# Side-chain replacements in a minibinder against a Yae1 domain protein

A phenylalanine, set among leucines, isoleucines and charged side chains, is the landmark of a helical site on the Essential protein Yae1 N-terminal domain-containing protein from Erysipelotrichales. An 84-residue minibinder is modelled against this site.

Target sequence: MKDKMERFNQDDELRLAAYNRELNIYAHEMELEESYQNGKAEGKKEGREEGKKEGIEEGILLEKKNLTLQLFKSKFPNEDDNFLSNLEAKEYDIIFKMLLENQSLEKIKDAIKR

Starting binder: SAKENFIAYLLGRLIAGAERQMEMIKDDPDPNLRRSFRKLKKLHKKLVKLKKDFDNAKPSEIDGILDEAIGFSLEFLDILDEMA

Co-folded model of the target and the binder:
Amino acid sequence: MKDKMERFNQDDELRLAAYNRELNIYAHEMELEESYQNGKAEGKKEGREEGKKEGIEEGILLEKKNLTLQLFKSKFPNEDDNFLSNLEAKEYDIIFKMLLENQSLEKIKDAIKR
Amino acid sequence: SAKENFIAYLLGRLIAGAERQMEMIKDDPDPNLRRSFRKLKKLHKKLVKLKKDFDNAKPSEIDGILDEAIGFSLEFLDILDEMA
């Protein structure tokens, strides 16, 4: 029984470790954060309300993209995520919520295709 | 465990995201952004508390903490939508 318990835990840990490895690449998160800070800085440099609004909207888009990509890799670690590369903020919202609802990959891809 | 690693990662990203958004708008006088700032501050407090609960969690509490973290992620998205 103890050997079976150890094998069971090890198999689960390997699957979850692969999952977390794809989720938790801090270097990628640092690049997204730099893009966010650059958008914020550009808003301030352009001055008035238009620059600030652009920086806020870019930051929101990057936050939504980051959350969605990480959850997608957690649910589908072996699947290509190129279809998530250049979406609008609302599309990321749709996909993120579908991922939380455990929707199938086919439904998720269909939700954002034209 | 890998589930615990996911919770720690998700909470870390949500806390950092809330802090970035609060910092971005903290001095903006727009009434809508002031309302969003207050919501972000409240969410940030909930996230920090959940992180402390997670750090001290018993194994039996992990699934509940994950459910709360997911709920807070949806709340964060709602606040971002209000800001846009």

All structures and binding changes here are computational predictions, not experimental observations.

In the starting model, binder helix 3 lies against that phenylalanine, target F96, and its neighbours from I60 to L100. Helix 1 reaches target residues including E29, I56, E63, Q70 and L71. Each trial ranks one replacement against the reference, meaning the best design so far.

## 1. L80→M

L80→M, in helix 3, is predicted to bind more weakly than the starting design and is not kept. The leucine rests against target I60 and K64. Methionine is also hydrophobic, though longer and more flexible, but the variant cannot be placed reliably, so contacts do not explain the loss.

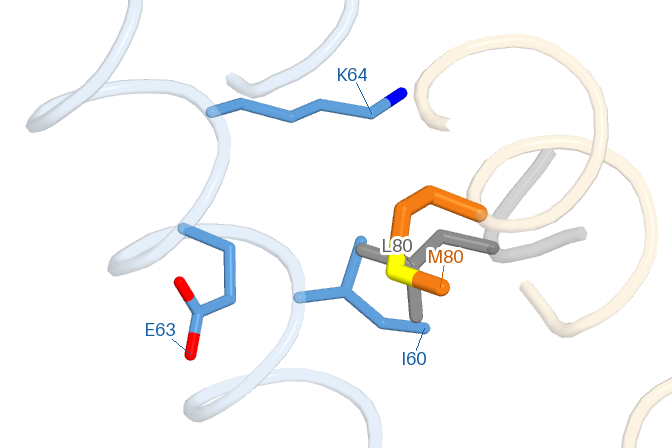
L80→M beside target I60, E63 and K64, with the old side chain gray, the new one orange and target residues blue. Dashes in these pictures mark polar contacts in a single prediction; the text follows the consensus of the predictions, so the two can differ.

## 2. L33→Y

In helix 2, L33→Y leaves predicted binding about the same, and the reference stands. Leucine only grazes target I56, whereas tyrosine settles against it. Binder F6, R13 and L77 also gain contacts with target Q70, N66 and L67, respectively, without evident benefit.

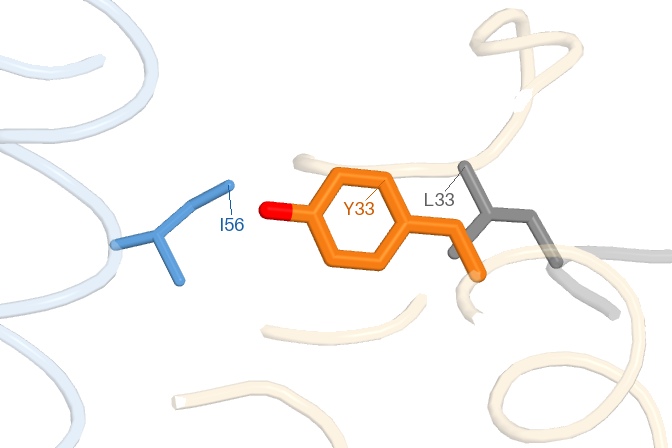
L33→Y beside target I56.

## 3. Y9→V

With Y9→V in helix 1, the design is predicted to bind much more tightly and becomes the reference. Tyrosine hydrogen-bonds to target E29 and lies against both E29 and Q70, while valine keeps only Q70.

The pose shifts. Binder F6 gains target K75 and L100, and binder L10 gains L71, while binder R13 and L74 lose their packing against E29 and L100, respectively. The smaller side chain may let helix 1 settle onto the target's leucines, which would outweigh the lost hydrogen bond.

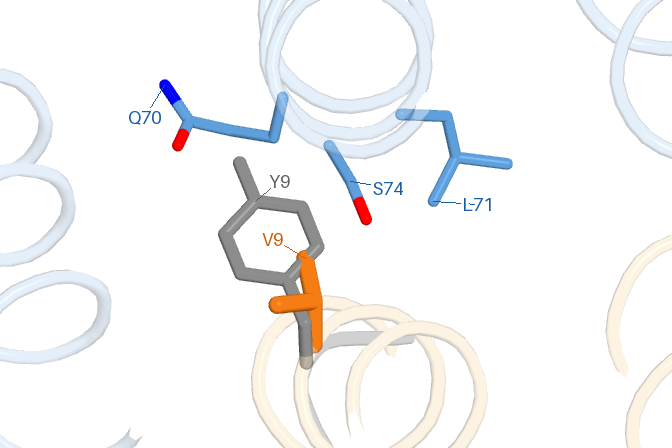
Y9→V beside target Q70, L71 and S74, with the old binder laid onto the new pose.

## 4. L80→M

Made alongside V9, L80→M is predicted to bind more tightly and is carried forward. Both side chains touch target I60, E63 and K64, so the partners alone do not explain the gain. Since the same replacement ranks lower in trial 1, its effect depends on position 9, perhaps through the shifted pose.

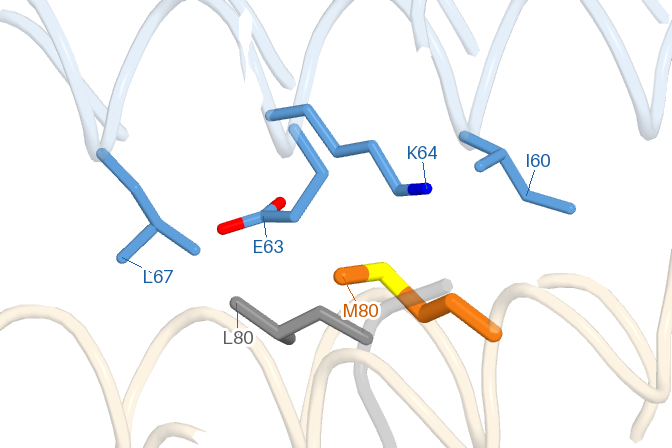
L80→M beside target I60, E63, K64 and L67.

## 5. R20→Y

R20→Y, in helix 1, is predicted to bind much more weakly and is dropped. Arginine forms a salt bridge with target E63. The neutral tyrosine instead meets target G47 and R48 in a shifted pose. Binder R13 takes over the pairing with E63 and touches N66 and L67, but this apparently cannot make up for the original arrangement.

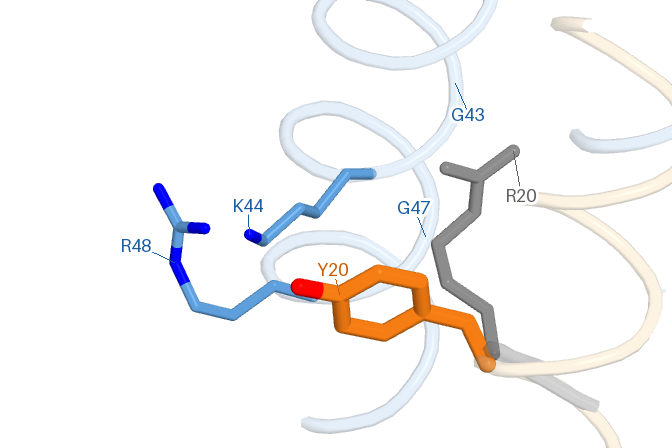
R20→Y beside target G43, K44, G47 and R48, with the old binder laid onto the new pose.

## 6. M24→N

The helix 1 variant M24→N is predicted to bind far more weakly, so methionine stays. Its side chain lies against target I56, whereas the shorter, polar asparagine merely brushes target Y36. Binder R13 and R20 both gain salt bridges to target E29, but losing nonpolar cover on I56 probably costs more than these provide.

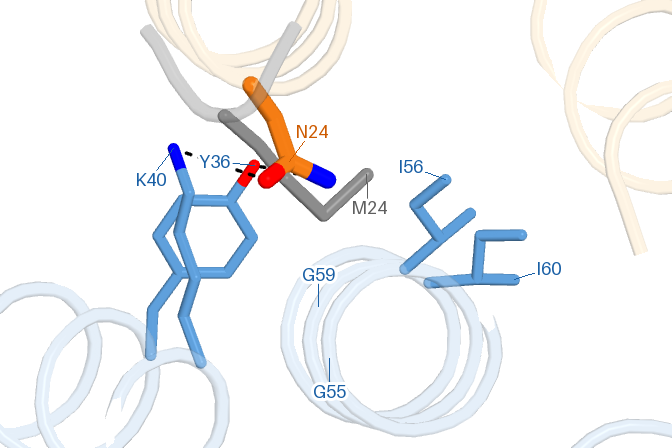
M24→N beside target Y36, G55, I56 and G59.

## 7. I70→W

With I70→W in helix 3, the design is predicted to bind much more weakly and is set aside. Isoleucine sits against target L100, while the tryptophan variant has no dependable placement. The large ring system may not fit here, although there are no reliable contacts to confirm that.

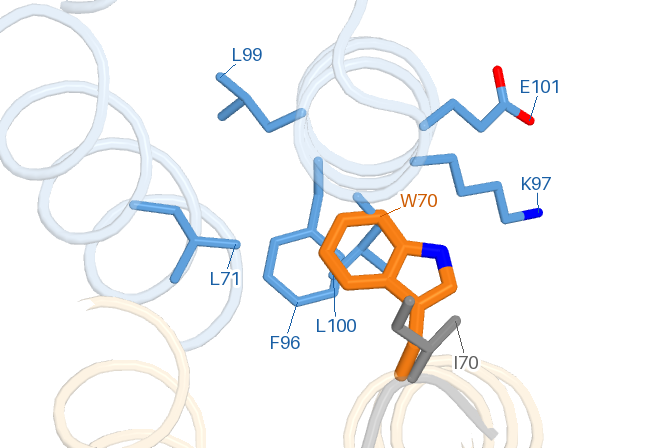
I70→W beside target L71, F96, K97 and L100, with the variant laid onto the earlier design's pose.

## 8. L77→F

L77→F, also in helix 3, is predicted to bind more weakly and is not adopted. Leucine contacts target K64 and F96, and phenylalanine adds L67 and D93. The pose moves, however: binder F6 trades target K75 and L100 for S74, binder L10 leaves L71, and binder L74 regains L100. This undoes much of the rearrangement in trial 3, suggesting that extra bulk here unseats helix 1.

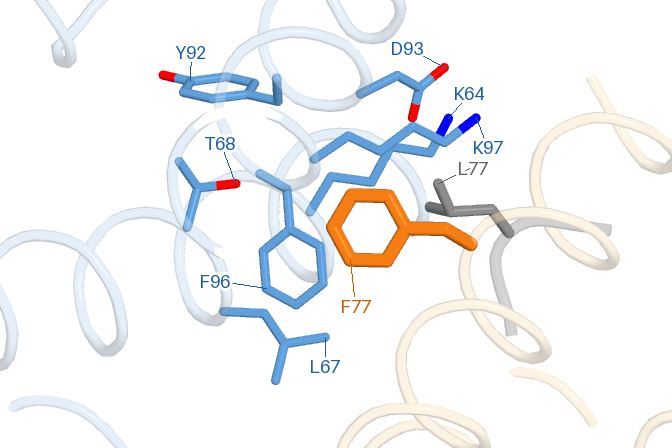
L77→F beside target K64, L67, D93 and F96.

## 9. N5→R

Predicted binding is essentially unchanged by N5→R, near the start of helix 1, and the reference keeps asparagine. Either side chain only skims target S74, so the added charge seems to find no useful partner.

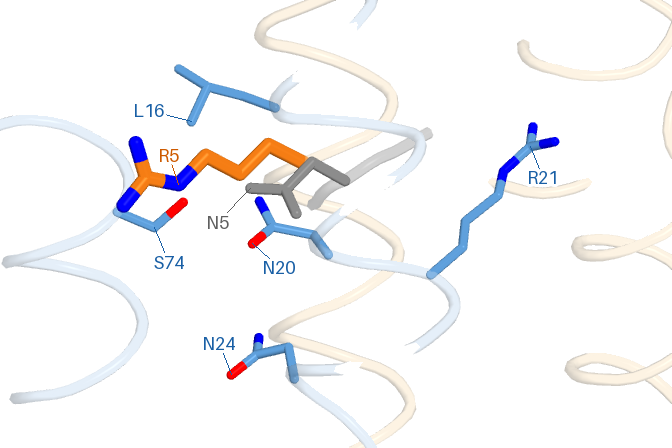
N5→R with target L16, N20, R21, N24 and S74.

## 10. M80→V

M80→V is predicted to bind about as tightly as the reference, which retains methionine. The shorter valine keeps target I60 but gives up E63 and K64, and binder N5 gains a hydrogen bond to target S74. Either I60 is the contact that matters most here, or the new bond offsets the lost packing.

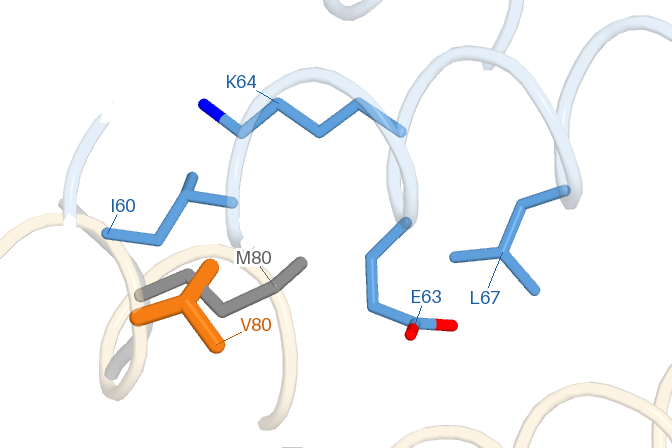
M80→V beside target I60, E63, K64 and L67.

## 11. D81→Y

Near the end of helix 3, D81→Y gives a design predicted to bind much more weakly, and it is discarded. Aspartate forms a salt bridge with target K64, despite lying near the like-charged D93. Tyrosine instead contacts target M30 in a different pose, which suggests that the charge pair helps hold helix 3 in position.

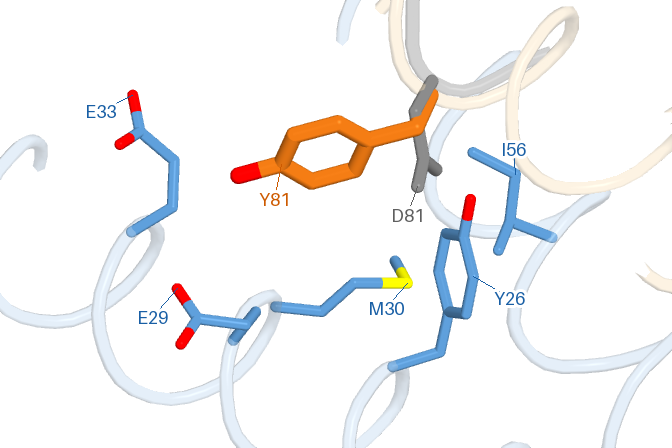
D81→Y beside target Y26, E29, M30 and E33, with the old binder laid onto the new pose.

## 12. M24→F

M24→F is predicted to bind more weakly, leaving the reference in place. Phenylalanine preserves methionine's contact with target I56 and adds Y36 and G55. The loss is milder than with asparagine, consistent with a position that needs a nonpolar group but accommodates a flexible chain better than a rigid ring.

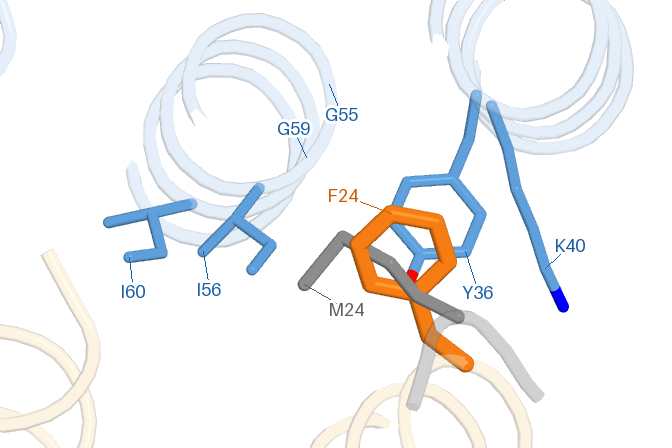
M24→F beside target Y36, G55, I56 and G59.

## 13. L14→K

The helix 1 variant L14→K is predicted to bind far more weakly and is not retained. Leucine makes only glancing contact with target L67, and the lysine variant yields no trustworthy pose. Contacts therefore explain little, though a charge here might disturb the binder's own packing or its approach to a nonpolar surface.

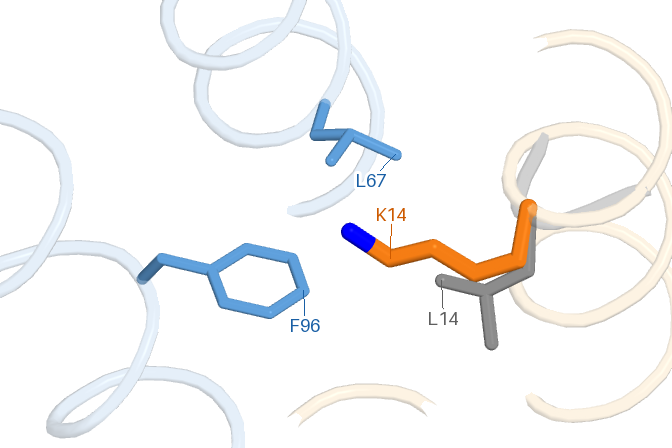
L14→K beside target L67 and F96, with the variant laid onto the earlier design's pose.

## 14. M83→Y

At the tip of helix 3, M83→Y makes no clear difference to predicted binding and is not carried forward. Methionine touches target I60, and tyrosine spans both I56 and I60. The helix end appears to have room for a ring without profiting from it.

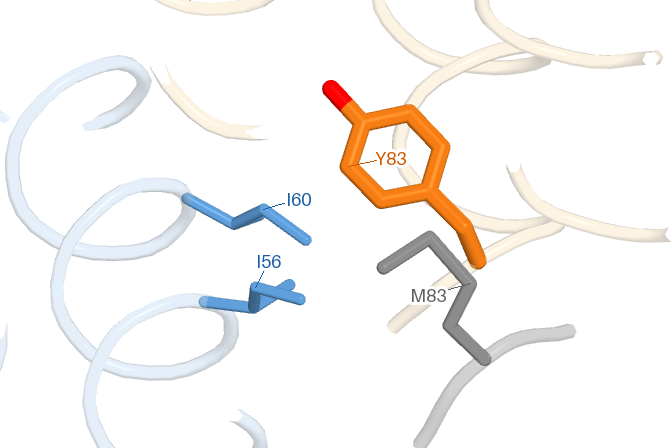
M83→Y beside target I56 and I60.

## 15. F54→Y

F54→Y, in helix 2, is predicted to bind about equally well, so phenylalanine remains. Neither ring makes a persistent contact with the target, which probably explains why the added hydroxyl matters so little.

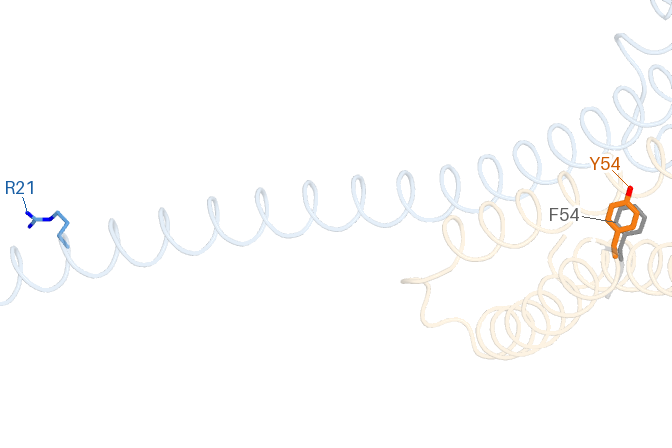
F54→Y with target R21.

## 16. R13→A

With R13→A in helix 1, the design is predicted to bind more tightly and becomes the reference. Arginine lies against target Q70 and hydrogen-bonds to it, whereas alanine only lightly meets E63, L67 and Q70. Further along the helix, binder M24 gains contact with target G59. A small, helix-favoring side chain may let helix 1 seat better, even at the cost of a hydrogen bond.

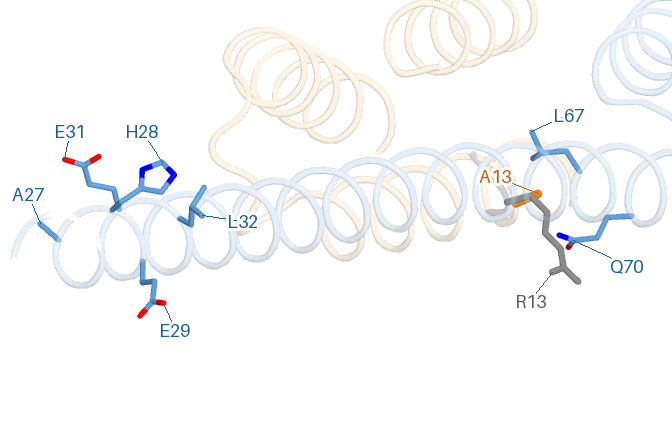
R13→A with target E29, L32, L67 and Q70.

## The best design and what the target favors

The top-ranked design carries Y9→V/R13→A/L80→M. It is predicted to bind much more tightly than the start, and its interface is modelled with confidence.

Final binder: SAKENFIAVLLGALIAGAERQMEMIKDDPDPNLRRSFRKLKKLHKKLVKLKKDFDNAKPSEIDGILDEAIGFSLEFLDIMDEMA

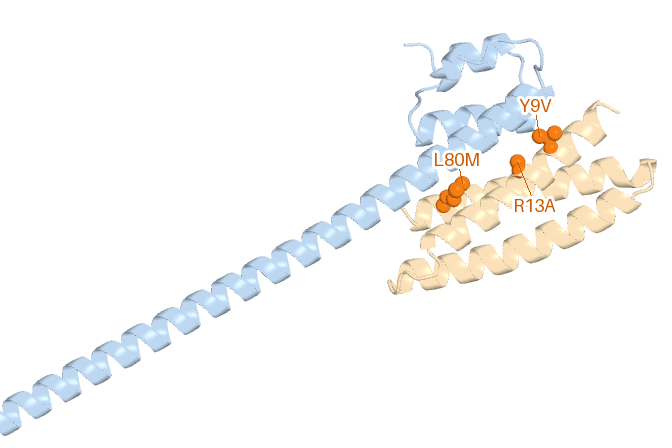
The whole final complex, with the target pale blue, the binder pale orange and side chains that differ from the start as orange spheres.

The predictions favor a largely nonpolar face built from helices 1 and 3. At one end, binder F6, L10 and I70 together cover target L71, F96 and L100. In the middle, binder S73 and L77 meet F96, and binder F76 lies on E63 and L67. At the other end, binder M24 and L33 cover I56, while M80 and M83 cover I60.

Within this face, the models prefer small side chains at binder positions 9 and 13 and moderately sized hydrophobic ones at 24, 70 and 77. With valine at 9, methionine or valine suits position 80. They also favor arginine at 20 and aspartate at 81, paired with target E63 and K64.

The predictions argue against trading those salt bridges for tyrosine, placing aromatic rings at 24, 70 or 77, or introducing asparagine at 24 or lysine at 14. The larger side chains tried at 5, 33, 54 and 83 are tolerated but bring no predicted gain. How the two helices sit on this target appears to matter more than how many residues any one side chain touches.